The target is the UPF0102 protein A2Y33_03035, from unclassified Spirochaetota.

Target sequence: MAKSNKAFGDYGEDIAGRYLEGLGYRLLAKNYRNRYGEIDLILLDNGVLVLAEVKIRRNPDDAGLEDTISMTKIKKILKCAEIYLEGNVVEFKEMRIDAVLVLEGSGAQRINHIKDIY

Starting nanobody, numbered sequentially along the chain: QVQLVESGGGLVQPGRSLRLSCAASGYRVRSSSMAWYRQAPGKQRELVASIGLAGDTDYADSVKGRFTISRDNGKNTVYLQMNSLKPEDTAVYYCNVRVPDYWGQGTQVTVSS

In silico complex, binder last:
Amino acid sequence: MAKSNKAFGDYGEDIAGRYLEGLGYRLLAKNYRNRYGEIDLILLDNGVLVLAEVKIRRNPDDAGLEDTISMTKIKKILKCAEIYLEGNVVEFKEMRIDAVLVLEGSGAQRINHIKDIY
Amino acid sequence: QVQLVESGGGLVQPGRSLRLSCAASGYRVRSSSMAWYRQAPGKQRELVASIGLAGDTDYADSVKGRFTISRDNGKNTVYLQMNSLKPEDTAVYYCNVRVPDYWGQGTQVTVSS
């Protein structure tokens, strides 16, 4: 069992980060926060800046699968990213927001990676 | 190769309107903050309007209420709607991508009787 919501979320982000790195993405930052919001993972995929929102669920029947990120959250991610880019030199030509859903069932993990949700 | 091509400038009478366009190629306008700058003869280039990643806008005090920046991600184009033009708006107007730092060649706007 996860010990807290934060610890369970951190665990989910570790899984998602390893998954994306296994696809060849380079992790730039994890749990980046500023006054506008937070970004779970920031990665580079062959010249594309990827802002990943991670969700983890124990039960695949949970209704959260159908609506992973609201427009309000997307705007917060984008404003947060703007500040990140002001303070960090990153060369890219395109940016996207991805959702990574981690489903943790009976000892098996499934990952649903949805590219460019915005 | 990134290119920004401004258009829509010209000679107009005070009180009239112009719409500037900035067509981008080799770069997605949704992927960075975009801005319009202007430079009048003998003066430093100044920020006129900006639009952030989230679509939030900001304007120089001298143009607030008269100018509107917008972005069409489908056409990969940024616009500056300039209403109630004044002679002091006369300048070369430049489109800018903030990060990476790219500039267009500019388009002349002249407001004169």

Every structure and effect described here comes from computational prediction, and real binding may differ.

Is R28Q + S33I + L53S + V99T tolerated without loss of predicted affinity? The binder's R28 forms a salt bridge with target E94, S33 hydrogen-bonds to E82, L53 rests against L78, A81, E82 and M95, and V99 grazes F92. No, predicted affinity drops, and the starting design remains the parent sequence. The variant cannot be placed reliably on the target, plausibly because it gives up a charge pair, a hydrogen bond and a hydrophobic anchor at once.

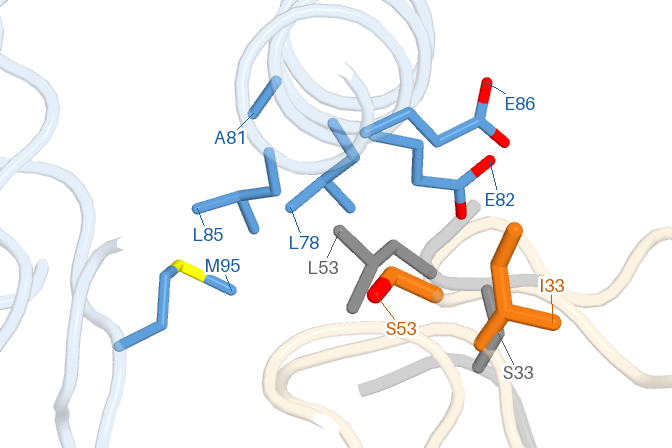
Binder edits L53S and S33I near target L78, A81, E82 and M95, with old side chains in gray, new ones in orange and target residues in blue. The close-ups each come from a single predicted structure, whose polar contacts are dashed; some don't hold up in repeat predictions, and the text doesn't count them.

Is the binder predicted to bind better with R28T + R30I + S31T + P100G? Its R28 and R30 pair with target E94 and D116, S31 hydrogen-bonds to the M95 backbone, and P100 brushes F92. No, binding is predicted to be much weaker, with no dependable pose. Removing both arginines probably leaves the target's two acidic residues without partners.

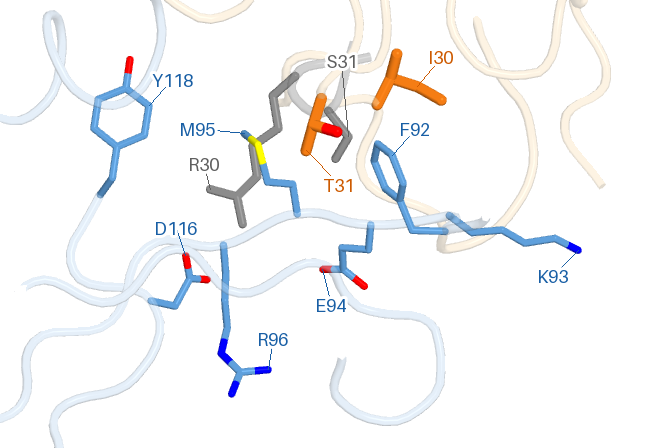
S31T and R30I near target E94, M95, D116 and Y118, with the variant laid onto the parent's pose.

What does V29I + S31G + G52F + D56R do to computed binding strength? Binder V29 has no stable contact, S31 lies against target E94 and M95, G52 grazes E82, and D56 sits close to that same negative charge. Predicted strength falls sharply, and the docking is uncertain. An arginine near E82 looks attractive, but any benefit may be outweighed by crowding from F52 or a looser CDR1 with G31.

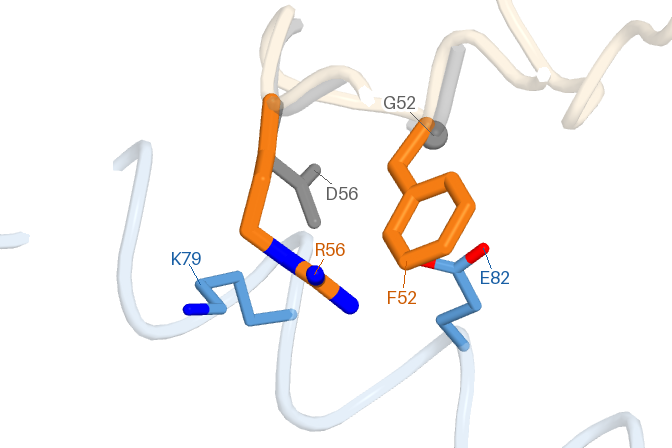
D56R and G52F near target K79 and E82, with the variant laid onto the parent's pose.

How does S31F + A54W affect modelled affinity? Binder S31 sits on the target strand at E94 and M95, while A54 touches the helix at K75 and K79. Predicted affinity decreases greatly, and no trustworthy pose emerges. Two large rings may be more than this fit can accommodate, though either could be responsible.

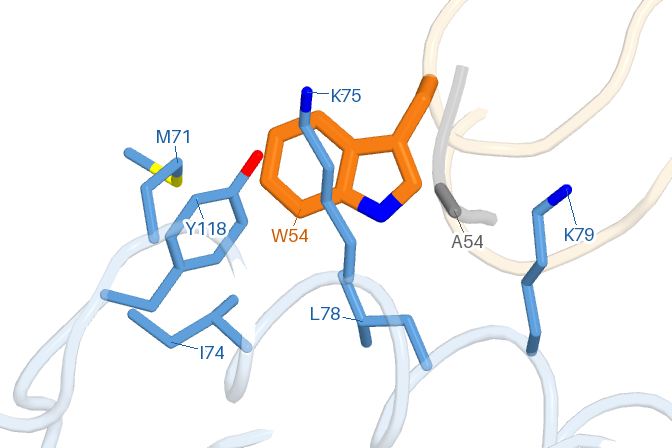
A54W beside target K75, L78 and K79.

Can the binder take S31Y + L53M + R98S + V99L without losing computed affinity? Its S31 touches target E94 and M95, L53 covers L78, A81, E82 and M95, and R98 and V99 only skim E86 and F92. Yes, and predicted affinity even improves, making this the new parent sequence.

Binder Y31 now spreads across target L78, M95, R96, I97 and Y118 and hydrogen-bonds to the I97 backbone. M53 touches E82 and M95, L99 reaches L85, and S98 has no lasting contact. The salt bridge to target D116 passes from binder R30 to R28. Tyrosine's ring plausibly covers hydrophobic surface that serine cannot reach, but the four edits share the credit.

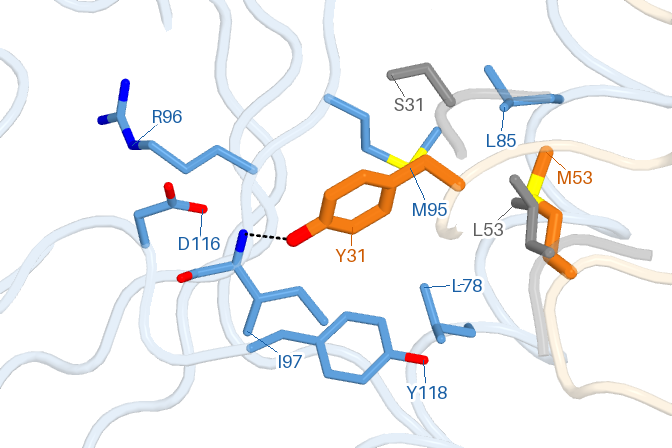
S31Y and L53M among target L78, L85, M95, I97 and Y118.

Is modelled binding any better with R30G + Y31V? Binder R30 lies against target Y118 and hydrogen-bonds to its backbone, while Y31 spans the patch around L78, M95 and I97. No, it is predicted to be far worse, and the binder's placement becomes unreliable. Glycine and valine likely lack the reach to replace those contacts.

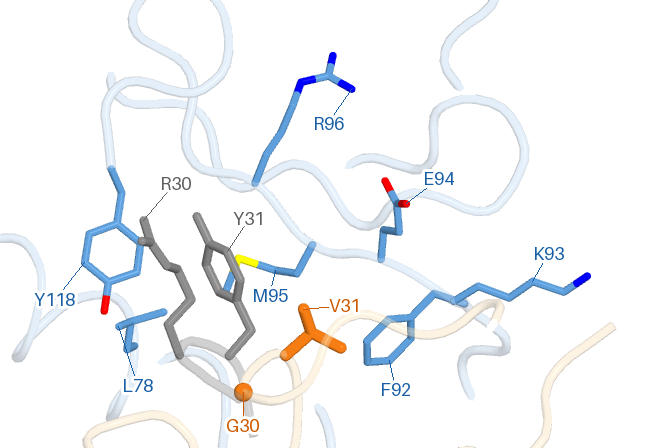
Y31V and R30G near target L78, M95 and Y118.

What is the expected impact of Y31D + L99I on binding strength? The binder's Y31 covers that same largely hydrophobic patch, and L99 leans on target L85. Computed strength decreases steeply, without a convincing pose. The aspartate is the likelier culprit, since burying a charge against leucine, methionine and isoleucine is costly.

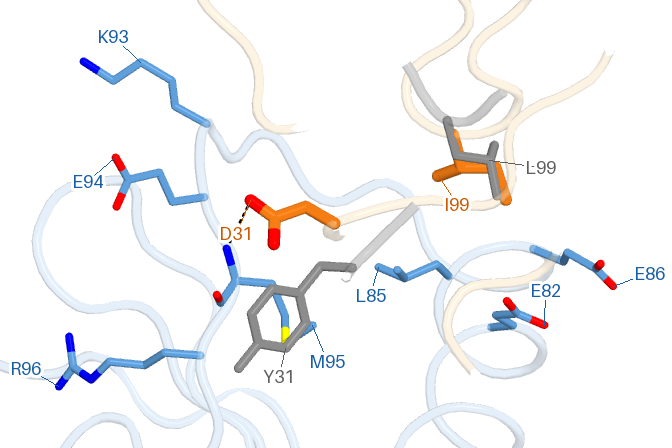
Y31D and L99I near target L85, E94 and M95.

What effect does A54P + L99A have on computed affinity? Binder A54 touches target K75 and K79, and L99 contacts L85. Predicted affinity increases, and this variant becomes the parent sequence.

Binder P54 keeps both lysine contacts and adds target L78, while A99 only brushes L85 and F92. CDR1 also rearranges: R28 gives up D116 and forms a backbone-to-backbone hydrogen bond with target K93, and R30 now bonds to E94, D116 and the M95 backbone. Proline's compact ring may fit the helix while stiffening CDR2, although the smaller residue at 99 could contribute too.

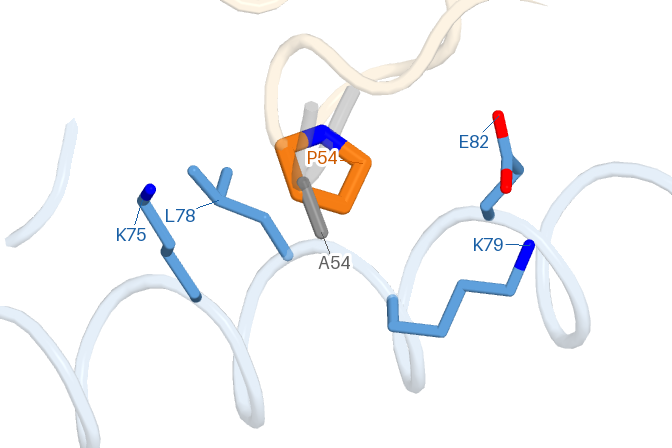
A54P against target K75, L78 and K79.

Is modelled affinity preserved with R28H + S32Q + D56N + Y102R? Binder R28 holds target K93 and E94, and D56 forms a salt bridge with K79, despite lying near E82. S32 just touches M95, and Y102 skims E91 and F92. No, a large loss is predicted. H28 keeps the old contacts, Q32 settles against target M95 and R102 pairs with E91, but N56 loses K79 and binder P100 slips off F92. Those losses, or the reduced charge at 28, may outweigh the gains.

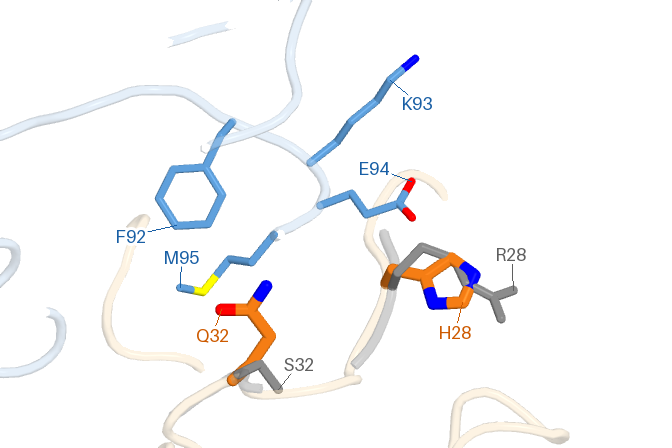
R28H and S32Q near target K93, E94 and M95.

Is R28Y + A99M expected to make for a better binder? Its R28 bonds to the backbone of target K93 and lies along E94, while A99 lightly touches L85 and F92. No, predicted binding is worse. Y28 retains both contacts and M99 rests on target L85 and E86, so the contacts alone do not explain the drop. Losing a positive charge beside E94 is one possibility.

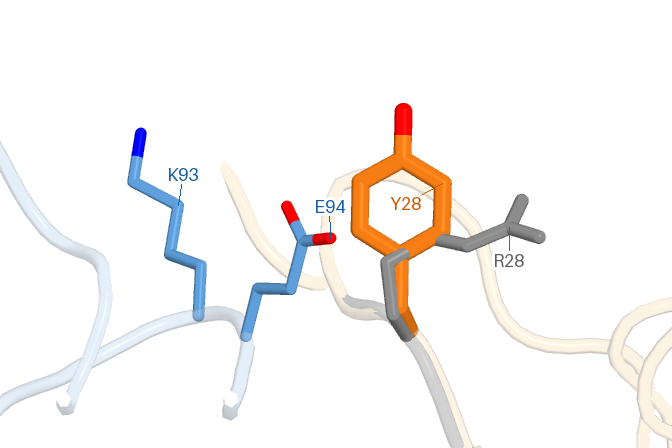
R28Y beside target K93 and E94.

How does computed binding strength respond to R30I + Y31N? Binder R30 makes salt bridges with target E94 and D116 and hydrogen bonds with the backbones of M95 and Y118. Y31 covers L78, M95 and I97. Predicted strength decreases. I30 merely grazes target M95, and N31 keeps L78 and M95 but trades I97 for Y118. New hydrogen bonds from binder S33 to target E82 and from Y102 to E91 apparently cannot replace the arginine's network and the tyrosine's ring.

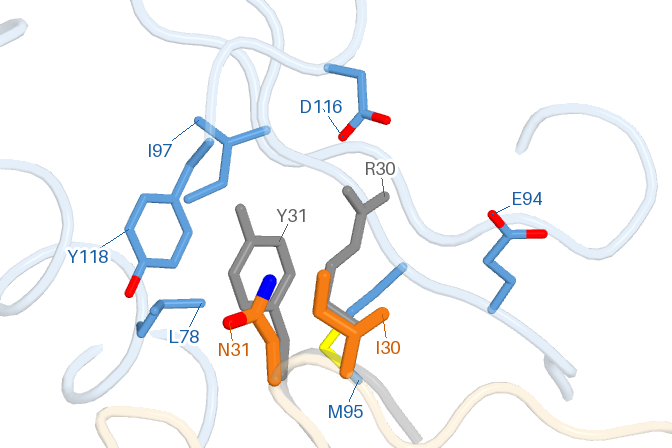
Y31N and R30I near target L78, E94, M95, I97 and D116.

What happens to modelled affinity with Y27H + Y31R + P54V + Y102F? Binder Y27 leans on target K93, Y31 on the hydrophobic patch, and P54 on K75, L78 and K79, while Y102 skims E91 and F92. Predicted affinity decreases greatly. H27 bonds to the K93 backbone, V54 keeps proline's contacts, and F102 has no stable partner. R31 leaves target L78 and I97 for D116 and Y118, while binder R30 loses its bonds to E94 and M95, and M53 loses L78. The new arginine seems to compete with its neighbor while leaving hydrophobic surface uncovered.

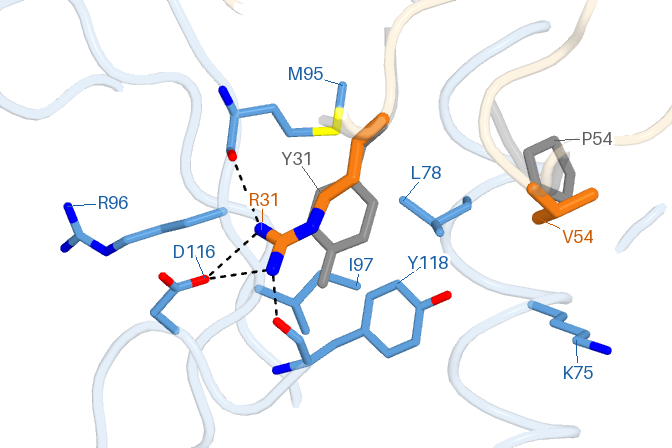
Y31R and P54V near target K75, L78, I97, D116 and Y118.

Does computed affinity hold up under P54A + P100Q? Binder P54 sits on target K75, L78 and K79, and P100 on E91 and F92. No, some predicted affinity is lost. A54 no longer reaches L78, and binder R30 and M53 each lose a hydrogen bond, although Q100 keeps F92 and bonds to the backbones of V90 and F92. This fits a useful role for proline at 54, but replacing either proline could loosen the fit.

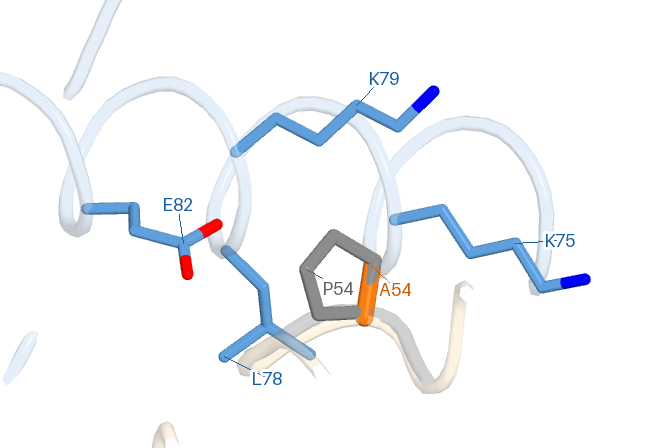
P54A beside target K75, L78 and K79.

Is the binder expected to do better with Y27W + R30N + S33N + P54I? Its Y27 touches target K93, R30 bridges E94 and D116, S33 grazes E82, and P54 rests on the helix. No, predicted binding is far worse, and the pose shifts. W27 moves to target F92, N33 engages E82, and I54 keeps K75 and L78, but N30 holds nothing steadily. Binder R28 lets go of K93 and E94, and Y31 leaves L78 for E94. Without R30, CDR1 may lose its alignment with the target strand.

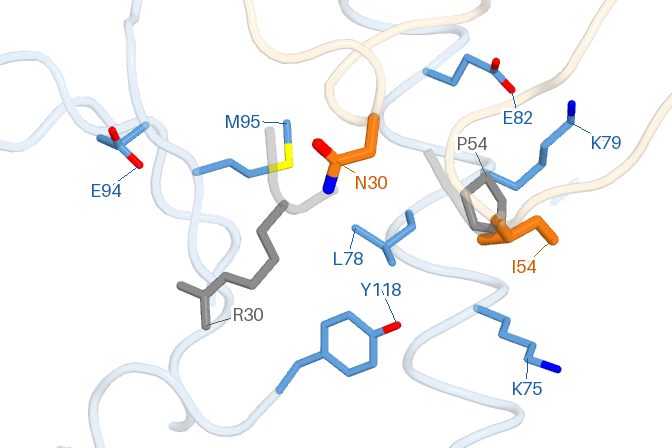
P54I and R30N near target K75, L78, E94 and M95.

What does Y27R + R30E + G52E + P54I mean for modelled binding strength? Binder Y27 contacts target K93, R30 pairs with E94 and D116, G52 brushes E82, and P54 touches K75, L78 and K79. Predicted strength decreases sharply, with no reliable pose. Repulsion is a likely reason, as three edits introduce like charges: R27 near target K93, E30 near E94 and D116, and E52 near E82.

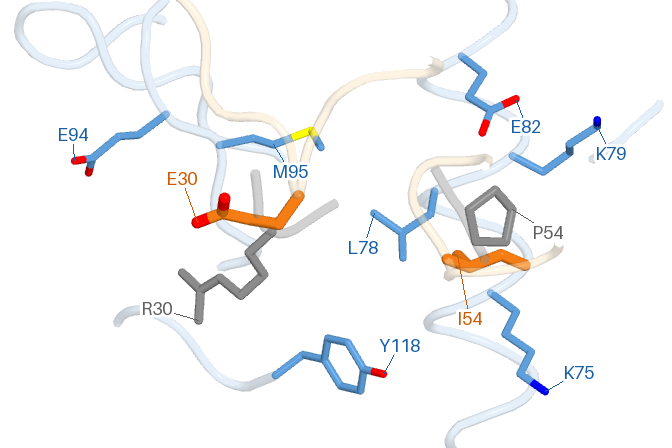
P54I and R30E near target K75, L78, K79 and E94.

How is computed affinity affected by P100S + Y102W? In CDR3, binder P100 lies against target E91 and F92, which Y102 only skims. Predicted affinity decreases greatly. Neither new residue keeps a stable contact, and in CDR1, Y27 loses target K93, R30 its bond to M95, and Y31 its contact with I97. The CDR3 contact may therefore help seat the rest of the binder.

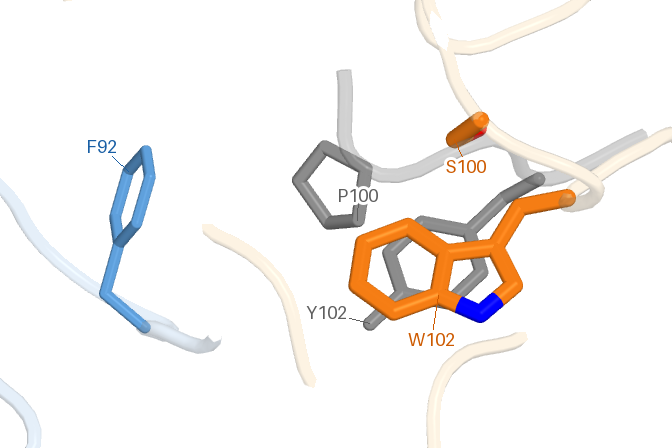
P100S and Y102W near target F92, with the parent binder laid onto the variant's pose.

The best design overall carries S31Y + L53M + A54P + R98S + V99A. It is predicted to bind far better than the starting nanobody, with a confidently modelled interface.

Final sequence: QVQLVESGGGLVQPGRSLRLSCAASGYRVRYSSMAWYRQAPGKQRELVASIGMPGDTDYADSVKGRFTISRDNGKNTVYLQMNSLKPEDTAVYYCNVSAPDYWGQGTQVTVSS

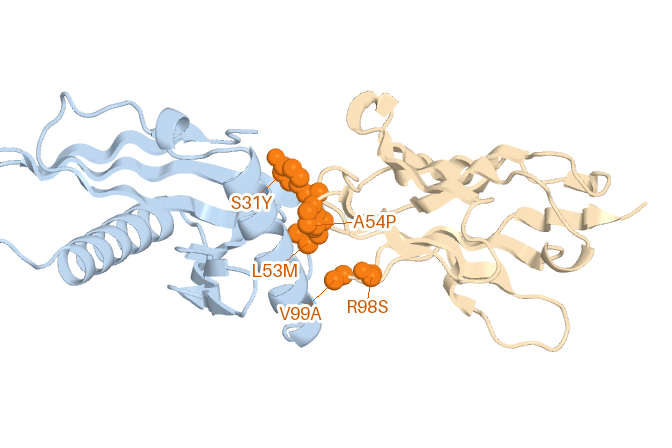
The final complex, with the target in pale blue, the binder in pale orange and side chains that differ from the start as orange spheres.

So what does this target want? Every variant combines edits, so preferences at single positions are inferences. The predictions favor hydrophobic cover between the target's helix and strand: tyrosine at binder position 31 over L78, M95 and I97, methionine at 53 against L78, A81, E82, L85 and M95, and a compact proline at 54 against K75, L78 and K79. Beside this, they favor arginine at 30 to bridge target E94 and D116 and bond to the nearby backbone. Around the edges, they favor keeping binder Y27 and R28 along target K93 and E94, D56 paired with K79, and P100 on F92, with a small alanine sufficient at 99.

The predictions disfavor variants that remove R30, put a charged or small residue in place of Y31, place large side chains at 52 or 54, or introduce like charges opposite the target's own. New contacts at the rim do not appear to pay for disturbing the central ones.